The target is a dUTPase from Tissierellales, possibly a single domain of it.

Target sequence: MNLEKLYKMQSELDNYIIKNRNITISEAELLDKTILALLVEVGELANATRCFKHWSTKGPESKERLLEELADIWHFYLSIGNQTGKRFETITIISMEKVVEVIQKNESCFNLNRNELIVKTLLEIYGNITENKYESTGKAIRVIGWLLDFTDEEVEQAYVKKHEENYRRQAEGY

Starting nanobody, numbered sequentially along the chain: QVQLVESGGGLVQVGGSLRLSCVVSGSDFEKDDVGWYRQAPGKRREMVADITRLLFLAYAGSVKGRFTISRDNAKKTSYLQMNNVKPEDTGVYYCRLEGEDNYWGQGTQVTVSS

Predicted starting complex, target first:
Amino acid sequence: MNLEKLYKMQSELDNYIIKNRNITISEAELLDKTILALLVEVGELANATRCFKHWSTKGPESKERLLEELADIWHFYLSIGNQTGKRFETITIISMEKVVEVIQKNESCFNLNRNELIVKTLLEIYGNITENKYESTGKAIRVIGWLLDFTDEEVEQAYVKKHEENYRRQAEGY
Amino acid sequence: QVQLVESGGGLVQVGGSLRLSCVVSGSDFEKDDVGWYRQAPGKRREMVADITRLLFLAYAGSVKGRFTISRDNAKKTSYLQMNNVKPEDTGVYYCRLEGEDNYWGQGTQVTVSS
């Protein structure tokens, strides 16, 4: 994922919305609303995964739906970075095989299947957002994409598609 | 008061190995991500390796396959195993604890010589 490109795209959209709608709320209020929107979108992704619905036999929603919700998460996450001056740098994540090996050596405290990892990673995202851990939030968002079997390219493409839709909606008065 | 103390730095020959340690006190270490960073002379501090509290690993491309990060939550310690070291690995290595605040150690010097 080319994060420098995505931060720039997000800044352009956010500035367009502010100008186009004559938004006059304080910077602090705008940040609070953006953080709340991020929390909502994490919940939408959780709903789409259905990972917490142990009473149901239904699987997750479509790959397209999951990518759309993940793209919405990235939009608000990048916006928060632009508003605060914080940045998430890209890091290479080692394969799950290496993660399992380290876990076993480090006490076996995480003998979790994929669904359990999805639940815990989503909980980590919520905790990181509320604790203002910007970089840790970005790490966990990228991890959730990987756990859902998305490539960085797929996530970037979903972001770009959603970004174009958001511009179009603003231009049409949405 | 949160303190991070790195140790294990020193002089190492090209192709050799070195193990760095970071002992953390004054925090709930197990709740936070731990990272190793390095700074070569005249360069910016760069991430080398990171291990999250859920034990997801990340490495800089320049060290992948040669370095291994680990953590021992019972000892509140992170390790960086450096294998097959290269001259470009020379620098000051810093431990970082990423919690609500970011905490840094004082650094430990690693010098790779031929």
């Amino acid at each position: 994922m080319n994060l420098e490109k995505l931060y720039k795209m997000q800044s352009e959209l956010d500035n367009y919305i502010i100008k186009n709608r004559n938004i006059t709320i304080s910077e602090a209020e705008l940040l609070d609303k953006t953080i709340l929107a991020l929390l909502v979108e994490v919940g939408e992704l959780a709903n789409a995964t259905r990972c917490f619905k142990h009473w149901s036999t239904k699987g997750p929603e479509s790959k397209e739906r999951l990518l759309e919700e993940l793209a919405d998460i990235w939009h608000f996450y990048l916006s928060i970075g632009n508003q605060t001056g914080k940045r998430f740098e890209t890091i290479t994540i080692i394969s799950m095989e290496k993660v399992v090996e380290v876990i076993q050596k480090n006490e076996s405290c995480f003998n979790l299947n994929r669904n359990e990892l999805i639940v815990k990673t989503l909980l980590e995202i919520y905790g990181n957002i509320t604790e203002n851990k910007y970089e840790s939030t970005g790490k966990a968002i990228r991890v959730i994409g990987w756990l859902l079997d998305f490539t960085d390219e797929e996530v970037e493409q979903a972001y770009v598609k959603k970004h174009e839709e958001n511009y179009r909606r603003q231009a049409e008065g949405y | 008061q949160v303190q991070l103390v790195e140790s294990g730095g020193g002089l190492v020959q090209v192709g050799g190995s070195l193990r760095l340690s970071c002992v953390v006190s004054g925090s709930d270490f197990e709740k936070d991500d731990v990272g190793w960073y390095r700074q070569a002379p005249g360069k910016r501090r760069e991430m080398v390796a990171d291990i999250t509290r859920l034990l997801f690993l990340a490495y800089a491309g320049s060290v992948k396959g040669r370095f291994t990060i680990s953590r021992d939550n019972a000892k509140k310690t992170s390790y960086l195993q450096m294998n097959n070291v290269k001259p470009e690995d020379t620098g000051v290595y810093y431990c970082r604890l990423e919690g609500e605040d970011n905490y840094w150690g004082q650094g430990t010097q690693v010098t790779v010589s031929s």

All structures and binding effects described here are computed, not measured.

The first candidate is E98R, in CDR3. The binder's E98 forms a salt bridge with target K139, hydrogen bonds to S136 and lies near the like-charged E135. E98R: a much worse binder, by prediction. No reliable pose emerges, perhaps because arginine turns the attraction to K139 into repulsion.

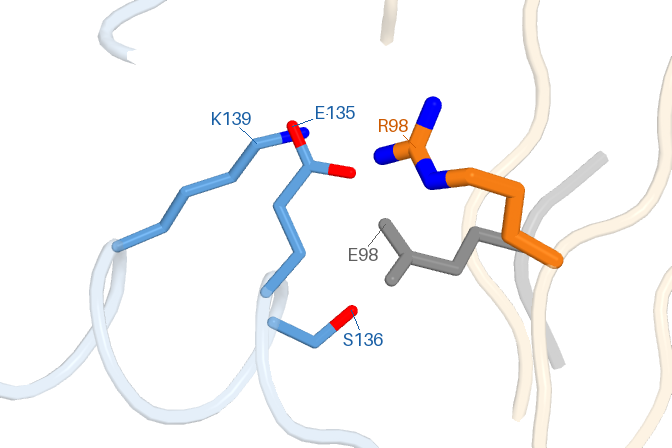
E98R beside target E135, S136 and K139, with the old side chain gray, the new one orange and the target's residues blue. The close-ups each come from a single predicted structure, whose polar contacts are dashed; the text counts only contacts that most of the models share.

Y59S shortens a CDR2 residue that only grazes target T92. This replacement is predicted to be about on par with the working design and is not kept. S59 makes a backbone-to-backbone hydrogen bond with T92, an interaction that needs no particular side chain.

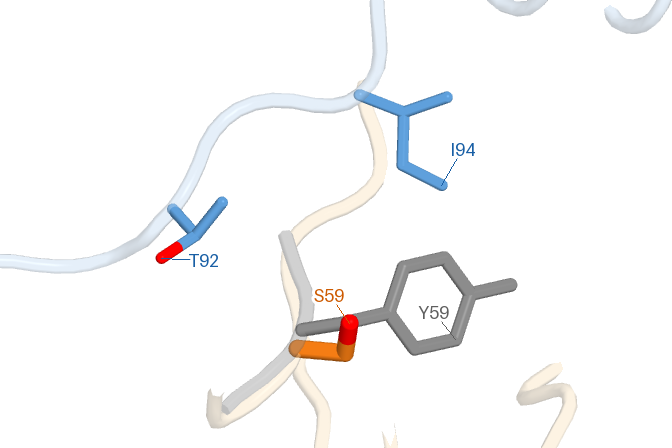
Y59S with target T92 and I94.

Next door, A58F replaces an alanine resting against target I91. When it is introduced, predicted binding is greatly improved, and this candidate becomes the working design. F58 lies against K139 and V143 on a target helix. The ring probably covers nonpolar surface, including the lysine's hydrocarbon stem, that a methyl group cannot reach.

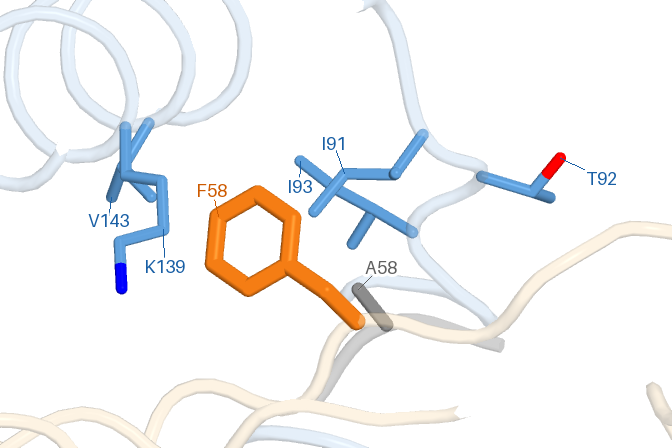
A58F with target I91, T92, I93, K139 and V143.

D32P and F58L come together. In CDR1, D32 forms a salt bridge with target K133, while F58 contacts K139 and V143. The pair gives a far worse binder in the prediction. P32 has no lasting contact, and L58 touches I91, I94 and K139 but not V143. Either loss could be responsible.

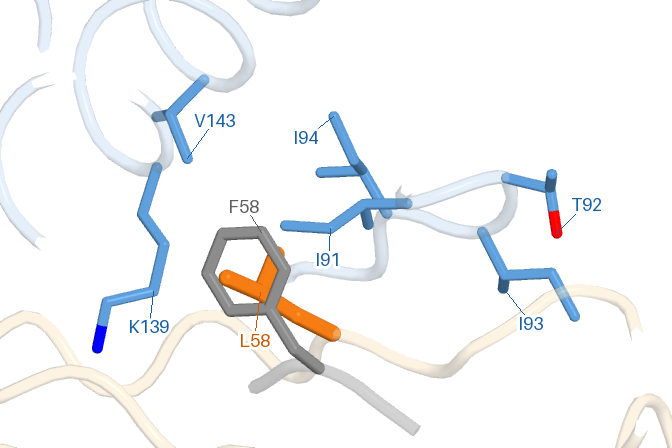
F58L with target I91, I94, K139 and V143.

E98W revisits the binder glutamate that pairs with target K139 and sits near E135. The result is predicted to be a poorer binder than the working design. W98 lies against both residues and hydrogen bonds to E135, while binder L55, F56 and N102 gain contacts too. These additions apparently do not repay the lost salt bridge.

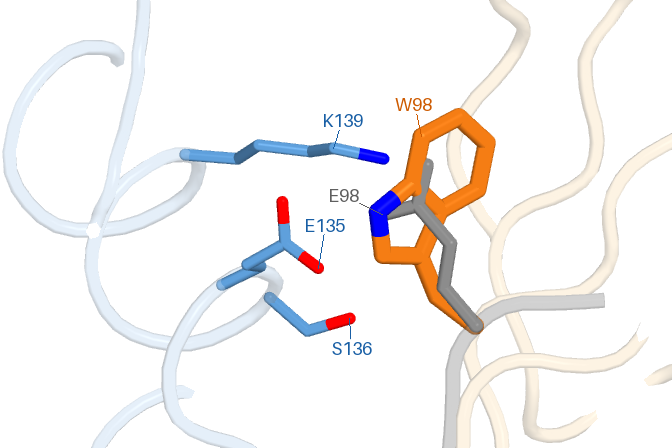
E98W with target E135, S136 and K139.

The next candidate combines D50L and Y59R in CDR2. D50 makes another salt bridge with target K139, and Y59 brushes I91 and T92. With both introduced, modelled binding is sharply weakened. No dependable pose is found. Removing an acid from beside K139 is a plausible cause, though the arginine may contribute.

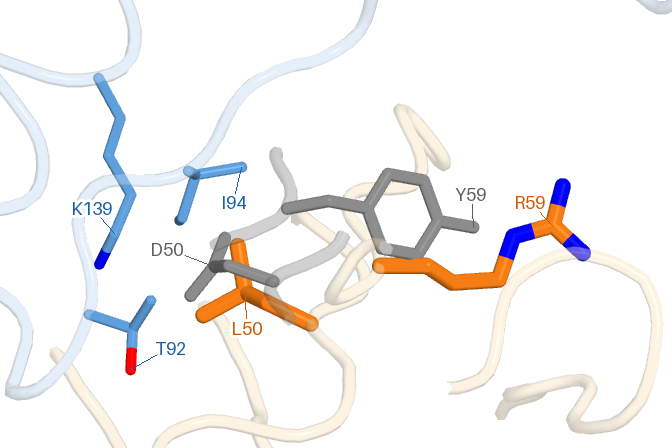
Y59R and D50L with target T92, I94 and K139.

L55K, F56W and R96H are tried at once. L55 lightly touches target V102 and N106, F56 sits against V143 and L147, and R96, in CDR3, forms a salt bridge with E135. Together they give a worse predicted binder. K55 finds no stable partner and H96 only skims E135, although W56 extends its nonpolar contacts to V99 and L117. The broken salt bridge is one suspect.

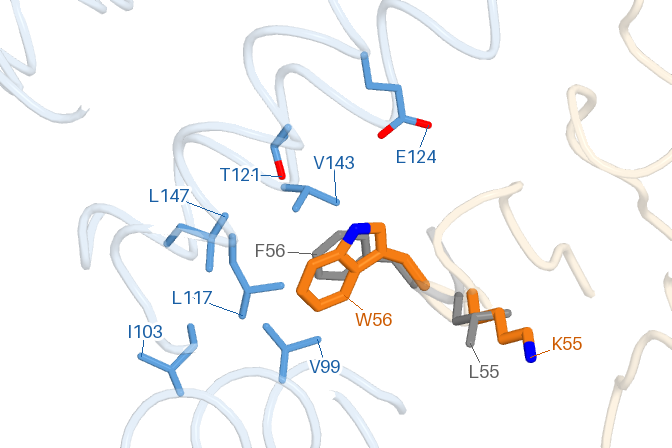
F56W and L55K with target V99, L117, V143 and L147.

D50Y changes only the binder aspartate that lies against target K139 and pairs with its charge. This candidate is expected to bind far more poorly than the working design. Y50 still touches K139 and hydrogen bonds to S136, but its position has lost the salt bridge, and binder D33 loses its own to K139 as well. The bulky neutral ring seems to disrupt the acidic cluster around the lysine, despite new contacts from binder M47 and R53.

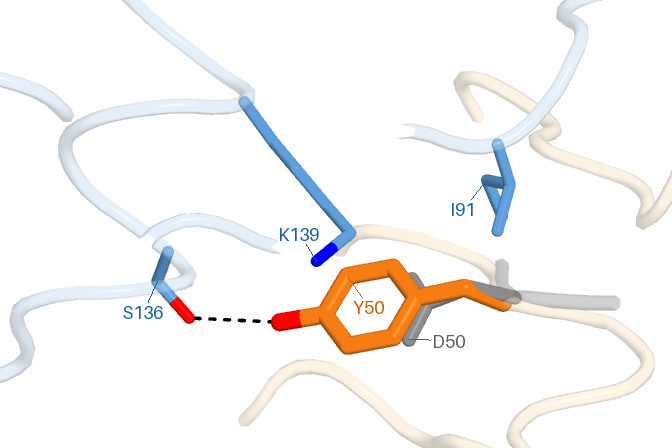
D50Y with target I91, S136 and K139.

R96H now appears alone, replacing the arginine paired with target E135. When it enters the working design, predicted binding is greatly weakened. H96 holds no steady contact, probably because histidine is shorter and mostly uncharged. The fall is larger than when L55K and F56W accompany it, so those two together may partly compensate.

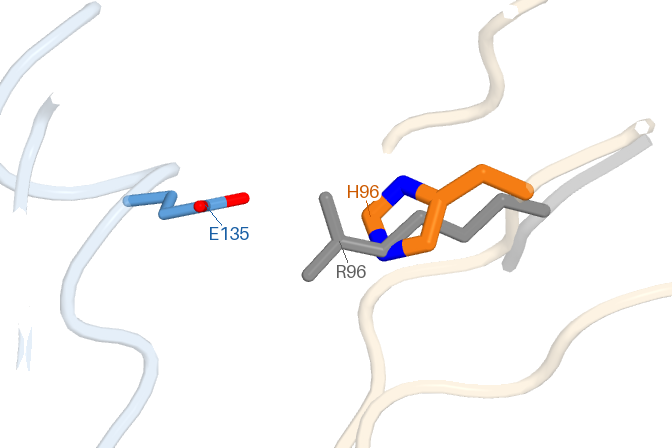
R96H with target E135.

L57P in CDR2 is paired with G99A in CDR3. L57 only grazes the target loop at T92, I93 and I94, and G99 grazes K133. L57P with G99A: a better predicted binder, and both are carried forward. P57 settles against I94, A99 remains marginal, and binder T52 now reaches K139, although R96 also comes near that like charge. Both replacements restrict the backbone and may steady their loops, but neither can be credited separately.

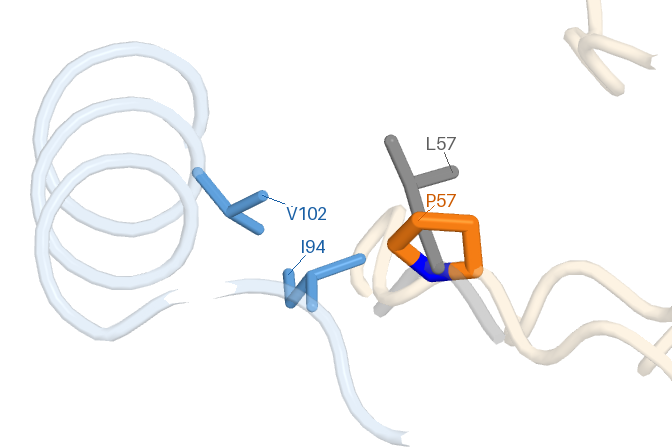
L57P with target I94 and V102.

F58V replaces a ring that, in the working design, is nestled among target I91, K139, R142, V143 and W146. It is predicted to make a much poorer binder. V58 merely brushes T92 and I93, and the neighbouring binder residues L54, L55 and F56 shift or lose contacts. Like the original alanine, valine appears too small to fill this site.

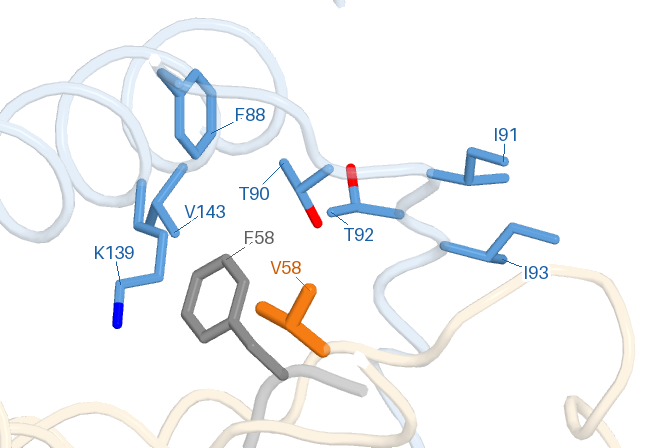
F58V with target I91, T92, I93, K139 and V143.

R53Q, L55G and E100R form the next candidate. In CDR2, R53 makes a salt bridge with target E124, and L55 lies against K105 and F110. In CDR3, E100 sits near the like-charged target E131. When all three are introduced, computed binding is improved, and they join the working design.

Q53 stays against E124 and hydrogen bonds to N128, G55 just touches V102, and R100 lightly meets T130, E131 and K133. Binder L54 gains contact with K120, while F56 loses W146. Relief of the repulsion at E131 may help, though no replacement is isolated. The old salt bridge and leucine contacts are evidently dispensable in this combination.

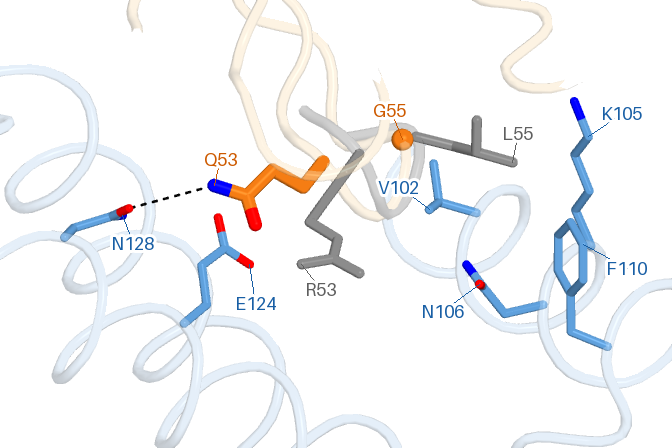
R53Q and L55G with target V102, K105, F110, E124 and N128.

D33K is tested with F58L. In CDR1, D33 forms a salt bridge with target K139 and hydrogen bonds to S136, near the like-charged E124. F58 occupies its site between I91 and W146. The prediction is a far worse binder. No trustworthy pose results. A positive charge facing K139 and the loss of the ring could each do damage.

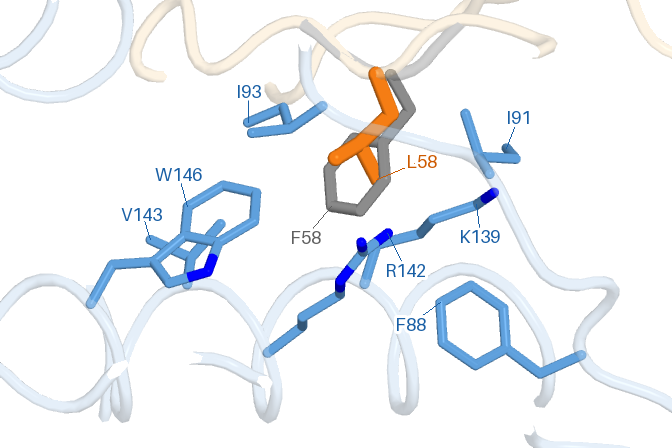
F58L with target I91, K139, R142, V143 and W146.

L54Q and R100K follow. In CDR2, L54 rests on target K120 and hydrogen bonds through its backbone to N106, while R100 skims T130, E131 and K133. This candidate is modelled as a poorer binder than the working design. Q54 keeps the backbone bond but loses K120, K100 stays peripheral, and binder F56 regains W146. Lost nonpolar contact with the stem of K120 is a possible reason, although R100K cannot be excluded.

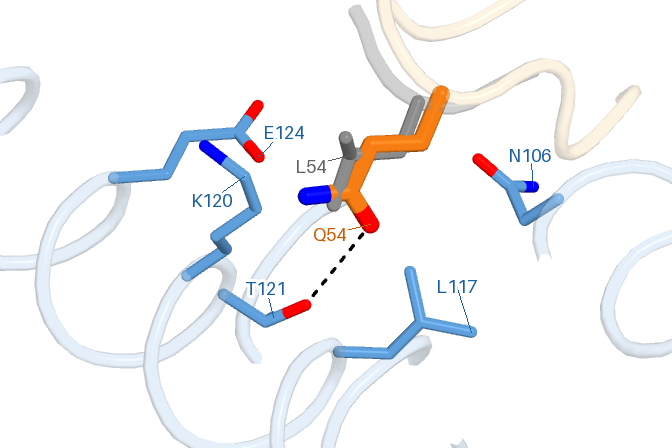
L54Q with target N106, K120 and E124.

D32E comes with D101R and N102L. D32 pairs with target K133, whereas the two CDR3 residues have no lasting target contact. With these introduced, predicted binding is essentially unchanged, and the working design stays as it is. E32 only brushes K133, and R101 and L102 remain unengaged. The K133 salt bridge may therefore matter less than those to K139 and E135.

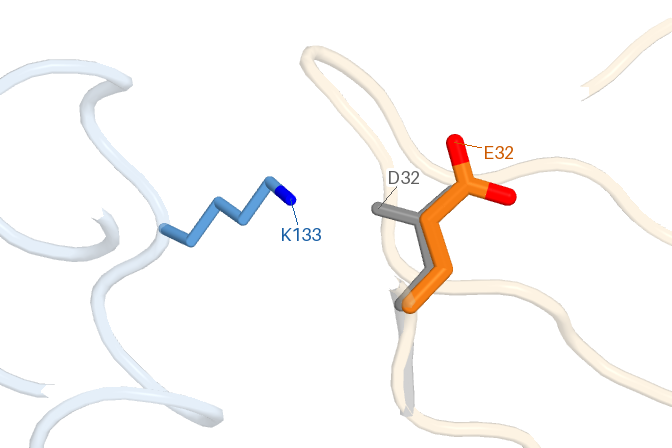
D32E with target K133.

D33L replaces the binder aspartate that bonds to target S136 and K139 and lies near E124. D33L: a much worse binder, as computed. L33 still touches K139 but can make neither polar bond. Binder E98 also loses its salt bridge to K139, and Y59 loses a backbone hydrogen bond to T92. As with D50Y, removing one acid seems to unsettle another.

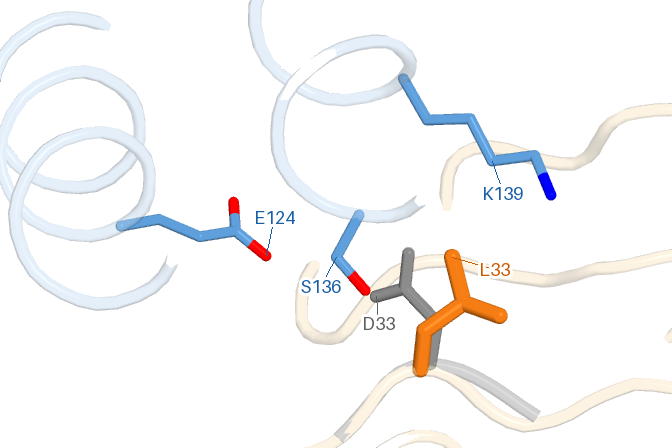
D33L with target E124, S136 and K139.

The best design overall carries R53Q, L55G, L57P, A58F, G99A and E100R. It is predicted to bind far better than the starting nanobody, with a confidently modelled interface.

Final sequence: QVQLVESGGGLVQVGGSLRLSCVVSGSDFEKDDVGWYRQAPGKRREMVADITQLGFPFYAGSVKGRFTISRDNAKKTSYLQMNNVKPEDTGVYYCRLEARDNYWGQGTQVTVSS

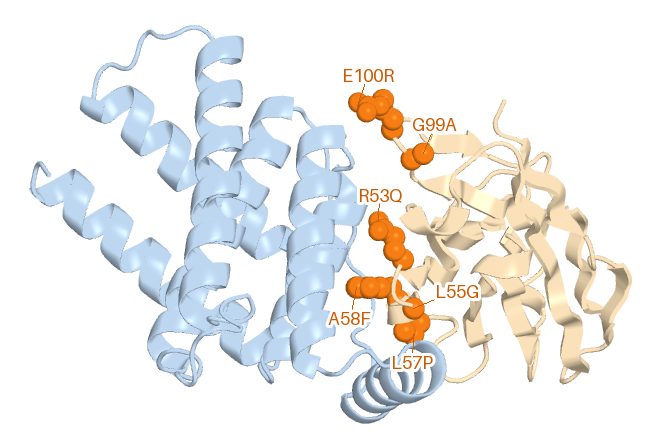
The whole final complex, with the target pale blue, the binder pale orange and the side chains that differ from the start as orange spheres.

The predictions favor a binder that surrounds target K139 with acids. D33, D50 and E98 all form salt bridges with it, and D33 and E98 also hydrogen bond to S136. Beside this cluster, the long, positively charged R96 pairs with target E135.

They also favor a large aromatic side chain at binder position 58, where phenylalanine meets target I91, K139, R142, V143 and W146. Around it, binder F56 covers V102, V143 and L147, P57 meets I94, and L54 rests on K120. Nonpolar side chains appear to suit these positions, though that evidence comes from combined replacements. Binder Y59 and G61 hold target T92 through backbone hydrogen bonds, and positions 59, 101 and 102 seem to tolerate some change.

The replacements to avoid, on these predictions, are neutral or positive side chains in the acidic cluster, histidine at 96 and small side chains at 58. Extra contacts elsewhere do not make up for a lost charge pair at K139.